A minibinder against an archaeal Holliday junction resolvase

Target, Holliday junction resolvase: MTEFERELVKSFNSYFERKGVRAIAYRRKQHRFSSQFIDILVDSIKPDYYIAIENKSISTAKGAKKLYFSQHFSDNQVSRINRFIEKSGRKGYLAVELKQGRGNPRRAFLVPWSAVIKRYKNDESGFDVQEIKDFSEIERNGDKYQVGSFFD

Starting binder: EEDEDDEDEEEVKKKIKEMIESLIKELEKDGSEDSERKIIILQNLYQNIEDFMPDNLEAVIEFLKELN

Folding the sequences together gives this model.
Amino acid sequence: MTEFERELVKSFNSYFERKGVRAIAYRRKQHRFSSQFIDILVDSIKPDYYIAIENKSISTAKGAKKLYFSQHFSDNQVSRINRFIEKSGRKGYLAVELKQGRGNPRRAFLVPWSAVIKRYKNDESGFDVQEIKDFSEIERNGDKYQVGSFFD
Amino acid sequence: EEDEDDEDEEEVKKKIKEMIESLIKELEKDGSEDSERKIIILQNLYQNIEDFMPDNLEAVIEFLKELN
């Protein structure tokens, strides 16, 4: 289980409590489930807070220049997540963590699932790191993410 | 530690599932568009509670109380 995933869920629930939003975030259990299922769910009667999030971490310090569908997703995972998002009526996102190496803070970006599925269905290979950086950044303050960007 | 935590968690999950079932029954009697959305949300939570771990299961109970 990734530290990124856990920090995001805690950040969402802290945000909901602080803002008085009727929503709850929860994460997938590592020991009981396939890697082909969505990582984080948020439940609410408000559509903007009814979401599903897949998480990926890549290390630019190790030379990674692209998030590849073939490398970073299991076979059929993108299709299965997409089906779940469509059937559930949730807003979908891909949250990408960039590990930048020693002495460089981690960065995180929010990619709308619509952008993910559009490329996947067009047989594109993924996203360049520079393209990921053009999406909304999830600012990190200490050990918490400023998750307001999910709702903007 | 795992044994005791697992049993307490399973009891809380059972309570949550029972609350969801009861809420769905009441919402089905109402028939409004708001009730239909709540039923969909509750059905998804019912399916997901075994596969997902909230930070605090008691927070799920509070969420369910506020839906009503």

All structures and outcomes here were computed, and none was measured in an experiment.

The first design changed binder arginine 37 to leucine and asparagine 44 to arginine, both in helix 2. Arg37 had hydrogen-bonded to the backbone of target Ile45 and touched Pro47, while Asn44 had bonded to target Tyr50. Against the starting binder, the variant lost heavily on predicted affinity. It could not be placed reliably, and neither mutation could be blamed individually.

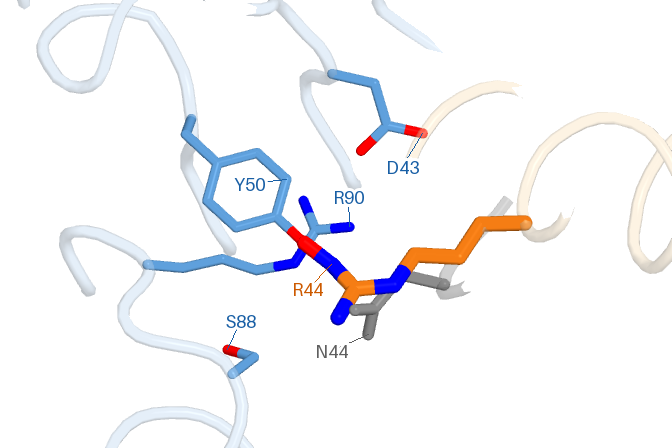
Asparagine 44 to arginine near target Asp43, Tyr50 and Arg90, with the old side chain gray, the new one orange and the target blue. Here and below, any dashes link polar atoms that lie close in one sampled model; the description keeps to bonds found in a majority of the models.

The next design changed binder arginine 37, beside target Ile45 and Pro47, to glutamate. Relative to the start, this weakened the predicted association, and the binding position was uncertain. Glutamate cannot donate a hydrogen bond as arginine does, which may have mattered in the starting pose.

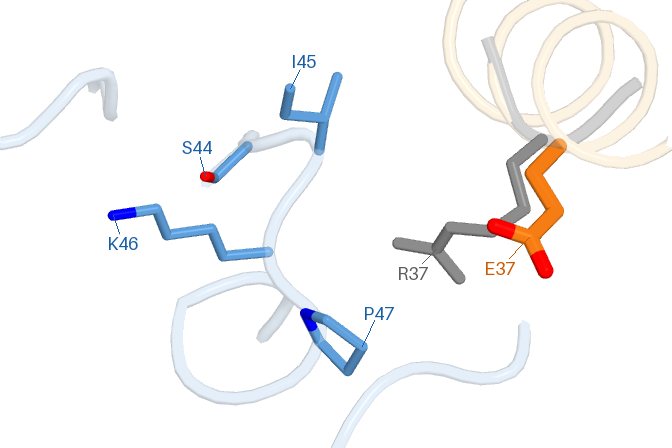
Arginine 37 to glutamate near target Ile45, Lys46 and Pro47.

In the loop before helix 3, the binder was altered by phenylalanine 52 to tryptophan and methionine 53 to glutamate. Phe52 had lain against target Tyr26, Arg27, Arg28, Phe37, Ile38 and Leu41. Met53 had paired its backbone with target Arg27 and touched Lys29. The predicted grip loosened, and no dependable pose emerged. Tryptophan may have been too bulky, though its effect was not isolated.

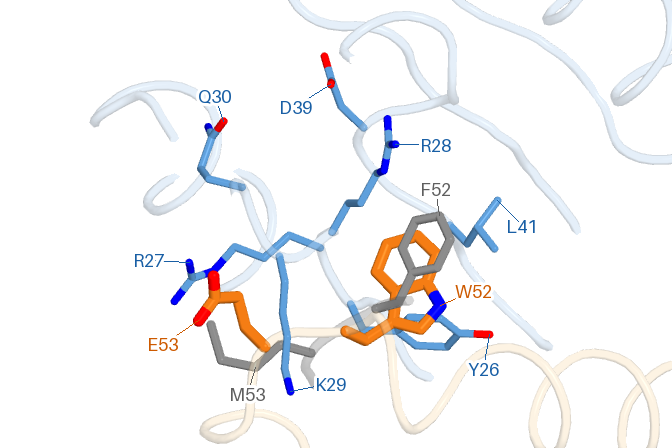
Phenylalanine 52 to tryptophan and methionine 53 to glutamate near target Tyr26 through Gln30.

Another design changed binder isoleucine 41 to methionine and phenylalanine 52 to methionine. Ile41 had touched target Ile45 and Tyr50, and Phe52 the patch around target Tyr26. The variant behaved as an improved binder in the prediction and became the best design so far. The pose shifted, with Met41 against target Asp43 and Ser44, Met52 against target Tyr26, and binder Asn48 newly bonded to that tyrosine. The flexible methionines may have allowed a better seating, although some helix 3 contacts were lost.

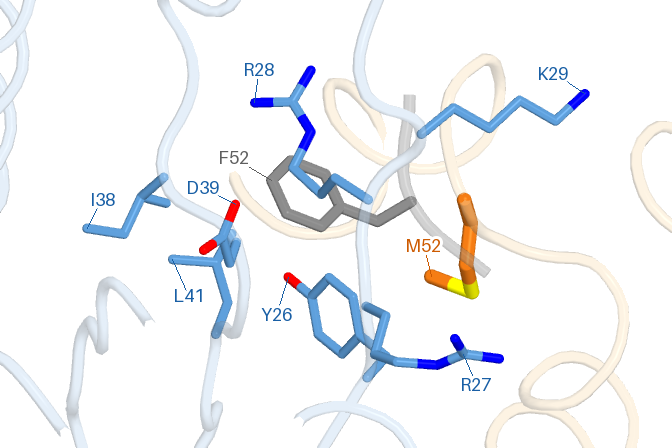
Phenylalanine 52 to methionine near target Tyr26, Arg28 and Leu41.

On that background, binder lysine 13 went to isoleucine and leucine 45 to alanine. Lys13 had sat near the like charge of target Lys29, and Leu45 against target Tyr26. The modelled interface was much less stable. Ile13 made no lasting contact, Ala45 only grazed target Asp43, and binder Asn48 lost its hold on Tyr26. Uncovering the tyrosine probably outweighed any relief of repulsion.

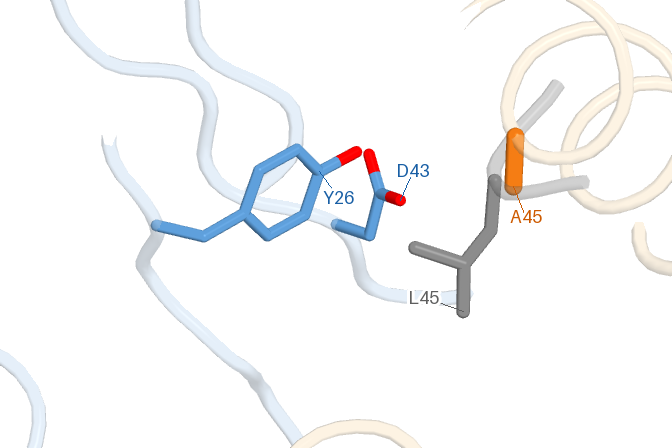
Leucine 45 to alanine near target Tyr26 and Asp43.

Binder phenylalanine 63 to leucine was paired with asparagine 68 to glycine. Phe63, in helix 3, had rested on target Ala23 and Ile24, while the terminal Asn68 had no regular partner. Against the best design so far, the variant lost badly on predicted affinity. Its placement was unreliable, and loss of the aromatic ring seemed the likelier cause.

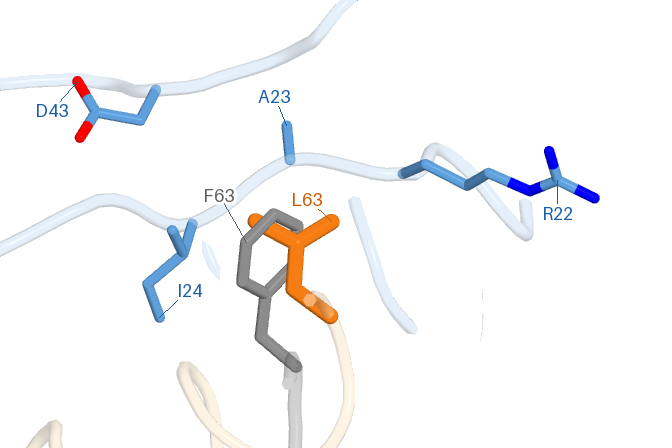
Phenylalanine 63 to leucine near target Arg22, Ala23 and Ile24.

The next mutations were binder lysine 38 to tyrosine and methionine 53 to alanine. Lys38 had touched target Ile45 close to the positive Arg22, and Met53 had lain along target Arg27 to Lys29. The pair strengthened the predicted association and was carried forward. Tyr38 kept the Ile45 contact and hydrogen-bonded to Arg22, while Ala53 kept the backbone bond to Arg27. Removing a repulsion plausibly helped, but the mutations were not tested separately.

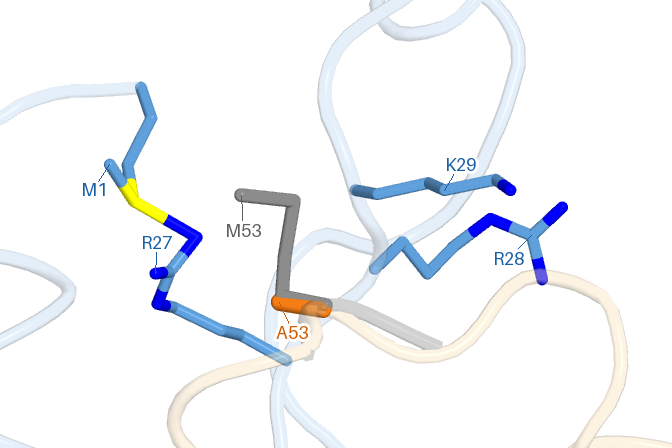
Methionine 53 to alanine near target Arg27, Arg28 and Lys29.

Early in helix 3, binder aspartate 55 went to proline and asparagine 56 to serine. Asp55 had formed a salt bridge with target Arg27, and Asn56 had touched target Tyr26 and bonded to the Arg27 backbone. The computed grip on the target loosened. Ser56 preserved both interactions, but Pro55 only brushed Arg27, pointing to the missing salt bridge as the cause.

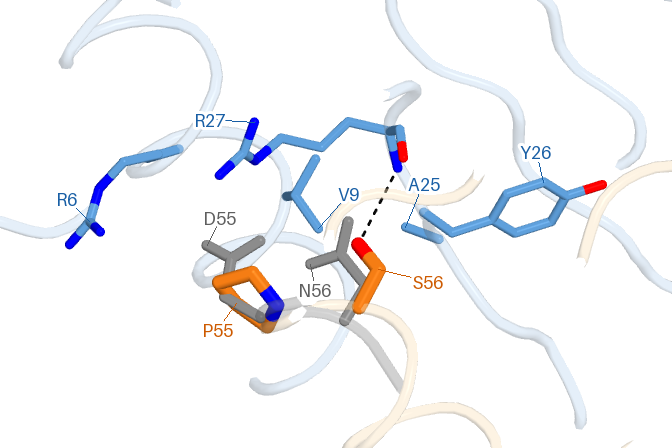
Aspartate 55 to proline and asparagine 56 to serine near target Arg6, Tyr26 and Arg27.

A further design changed binder asparagine 56 to valine and phenylalanine 63 to methionine. Asn56 had engaged target Tyr26 and Arg27, and Phe63 had covered target Arg22, Ala23 and Ile24. The variant was predicted to be a severely compromised binder, with no trustworthy pose. Valine lacks a hydrogen-bonding side chain and methionine lacks a ring, so either could have contributed.

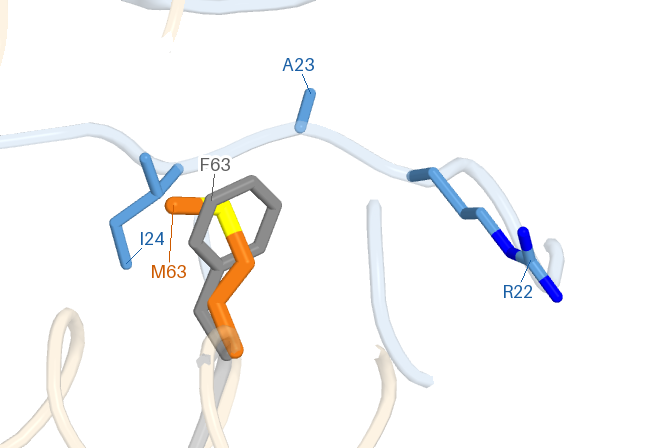
Phenylalanine 63 to methionine near target Arg22, Ala23 and Ile24, with the variant laid onto the earlier pose.

Binder phenylalanine 63 to methionine was then combined with alanine 59 to glycine, where the alanine had lightly touched target Asn13 and Ile24. The modelled interface was far less stable, and the binder could not be positioned with confidence. Glycine may have destabilized helix 3, but the repeated losses on replacing Phe63 suggested that its ring mattered.

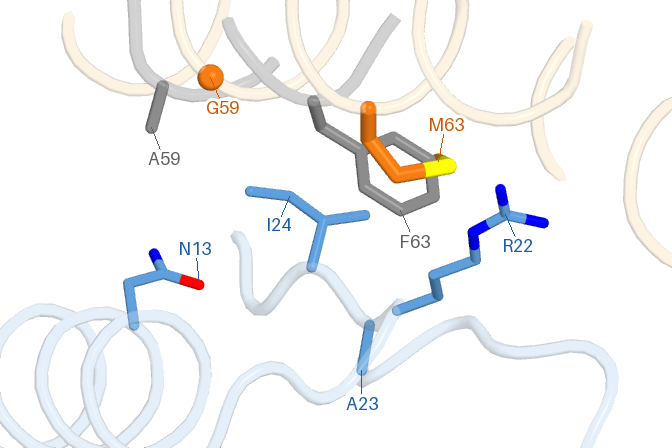
Phenylalanine 63 to methionine and alanine 59 to glycine near target Asn13, Arg22 and Ile24.

Next came binder tyrosine 38 to aspartate and aspartate 51 to phenylalanine. Tyr38 had contacted target Arg22 and Ile45. Asp51 had formed a salt bridge with target Arg28 and a backbone bond with Lys29. Against the best design so far, the variant lost heavily on predicted affinity, and its pose was unresolved. Losing the ring beside Ile45, the charge beside Arg28, or both could have been responsible.

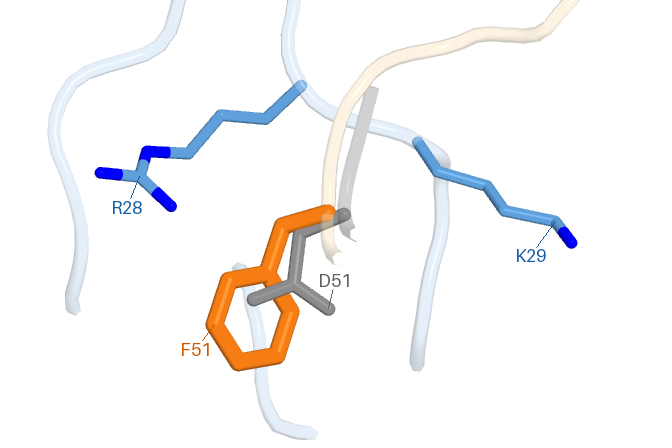
Aspartate 51 to phenylalanine near target Arg28 and Lys29.

Binder asparagine 56 to serine was tried alone, at the position touching target Tyr26 and the Arg27 backbone. It strengthened the predicted association and gave the new best design so far. Ser56 retained both contacts, and binder Asp55 now also lay against Arg27. The smaller side chain may have let its neighbor approach more closely. The result also implicated Pro55 in the earlier loss.

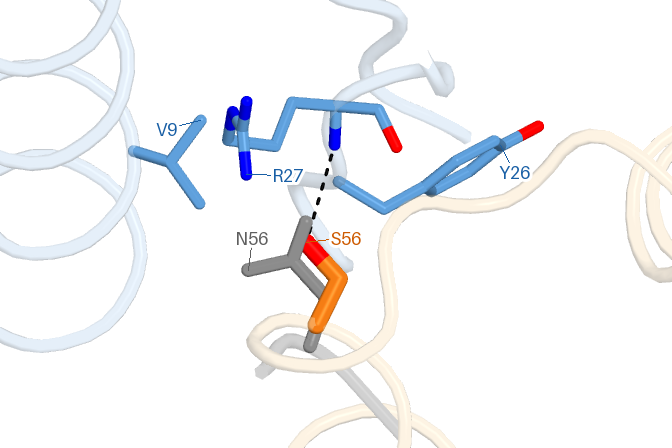
Asparagine 56 to serine near target Val9, Tyr26 and Arg27.

The binder was then altered by glutamate 2 to aspartate and methionine 52 to isoleucine. Glu2 had no stable contact, and Met52 had rested on target Tyr26. The predicted grip loosened greatly. Ile52 still reached Tyr26, but binder Asn48, Asp55 and Val60 lost their packing against target Tyr26, Arg27 and Ile24, respectively, suggesting a disturbed fit. Asp2 remained unengaged.

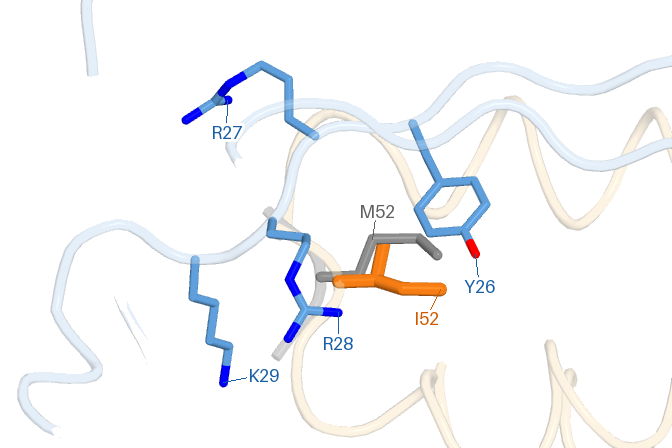
Methionine 52 to isoleucine near target Tyr26 through Lys29.

Another design changed only binder methionine 52, beside target Tyr26, to isoleucine. It behaved as a much poorer binder in the prediction. The Tyr26 contact survived, but binder Asn48 and Asp55 again lost packing. This mutation alone sufficed for the loss, perhaps because isoleucine branches near the backbone and fits the loop less easily.

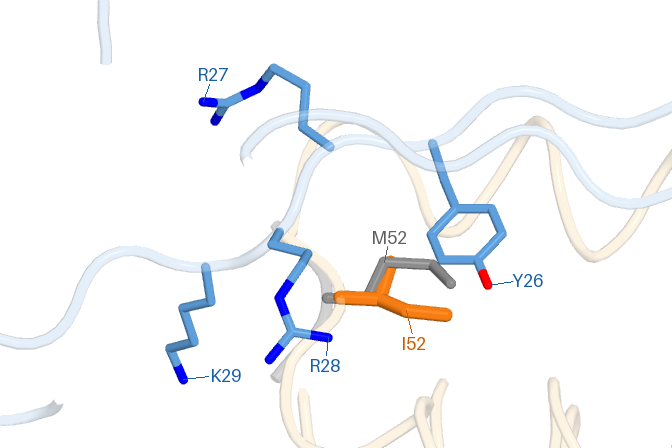
The single mutation methionine 52 to isoleucine near target Tyr26 and Arg27.

Binder glutamate 1 to asparagine was paired with arginine 37 to leucine. Glu1 had no lasting partner, and Arg37 by now only lay against target Ile45. The modelled interface was about as stable as before, and the pair was not kept. Leu37 maintained the contact, so a nonpolar side chain apparently sufficed in this pose.

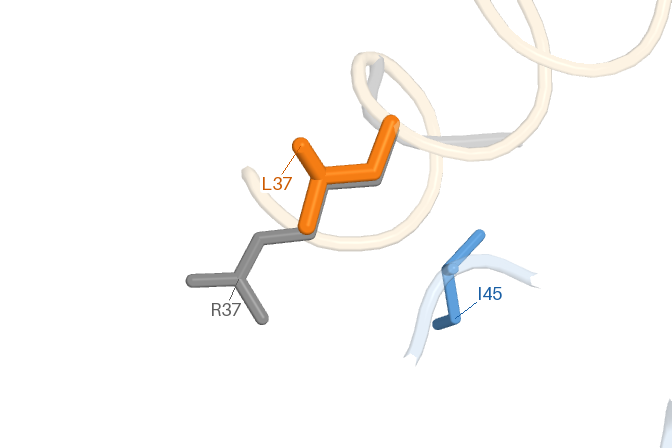
Arginine 37 to leucine beside target Ile45.

The following design changed binder aspartate 3 to glycine and asparagine 44 to arginine. Asp3 had been unengaged, while Asn44 had hydrogen-bonded to target Asp43. The variant roughly tied with the best design so far on predicted affinity and was set aside. Arg44 bonded instead to target Tyr50 and the Ser88 backbone, apparently an even exchange.

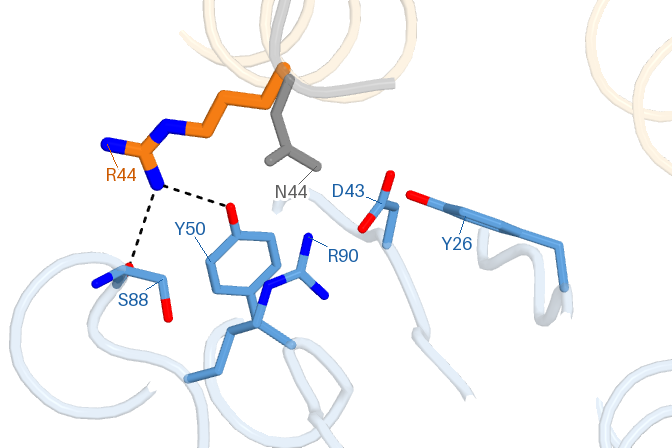
Asparagine 44 to arginine near target Asp43, Tyr50 and Ser88.

Binder glutamate 2 to aspartate was combined with glutamate 62 to serine, in helix 3. Neither glutamate had held a steady target contact. The mutations left the predicted association essentially unaltered and were not retained. The replacements did not engage the target either, which probably explained the tie.

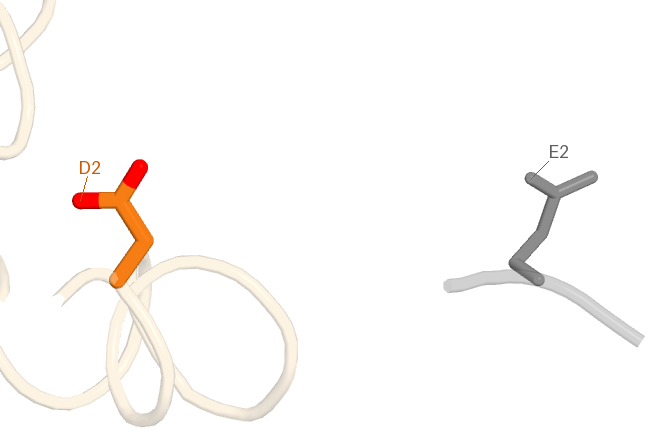
Glutamate 2 to aspartate, with the old binder laid onto the new pose and no target residue close enough to draw.

Binder asparagine 44 to arginine was also tried with methionine 52 to isoleucine. The old residues had contacted target Asp43 and Tyr26, respectively. The computed grip loosened. Arg44 bonded to target Tyr50 and Ile52 touched Tyr26, but binder Asn48 and Asp55 lost packing, as in the other Ile52 designs. Isoleucine was again the probable cause.

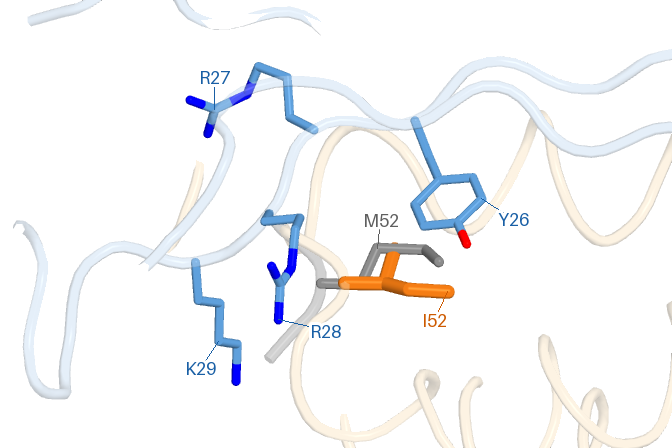
Methionine 52 to isoleucine near target Tyr26, Arg27 and Arg28.

The best design overall carried lysine 38 to tyrosine, isoleucine 41 to methionine, phenylalanine 52 to methionine, methionine 53 to alanine and asparagine 56 to serine. It was predicted to bind far better than the start, with a confidently modelled interface.

Final binder: EEDEDDEDEEEVKKKIKEMIESLIKELEKDGSEDSERYIIMLQNLYQNIEDMAPDSLEAVIEFLKELN

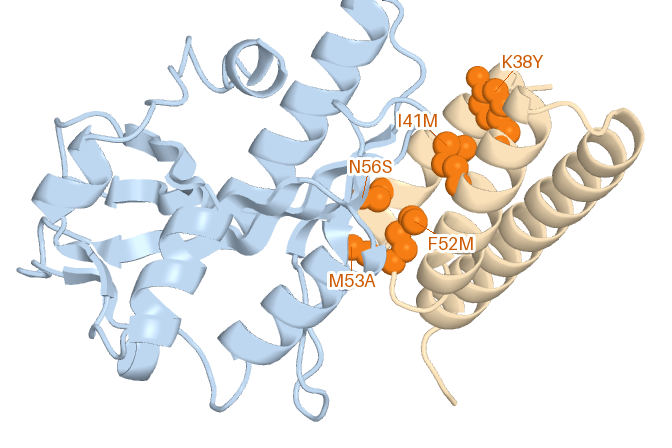
The whole final complex, with the target pale blue, the binder pale orange and the side chains that differ from the start as orange spheres.

Overall, the predictions favored a binder built around the target stretch from Arg22 to Lys29. Target Tyr26 was surrounded by binder Leu45, Asn48, a flexible Met52 and a small, polar Ser56. Acidic binder Asp51 and Asp55 met target Arg28, Arg27 and Arg6, while the backbones of Asp51 and Ala53 paired with target Lys29 and Arg27. Binder Val60 and the aromatic Phe63 covered target Ile24, and Tyr38 and Met41 lay against target Ile45. Binder positions 37 and 44 tolerated substitution in the later pose, as did the first few residues.

The predictions argued most clearly against isoleucine at binder position 52, proline at 55 and, in the starting pose, glutamate at 37. On evidence from paired mutations only, they also disfavored shrinking binder Leu45, removing the ring of Phe63, or giving up Tyr38 and Asp51 together.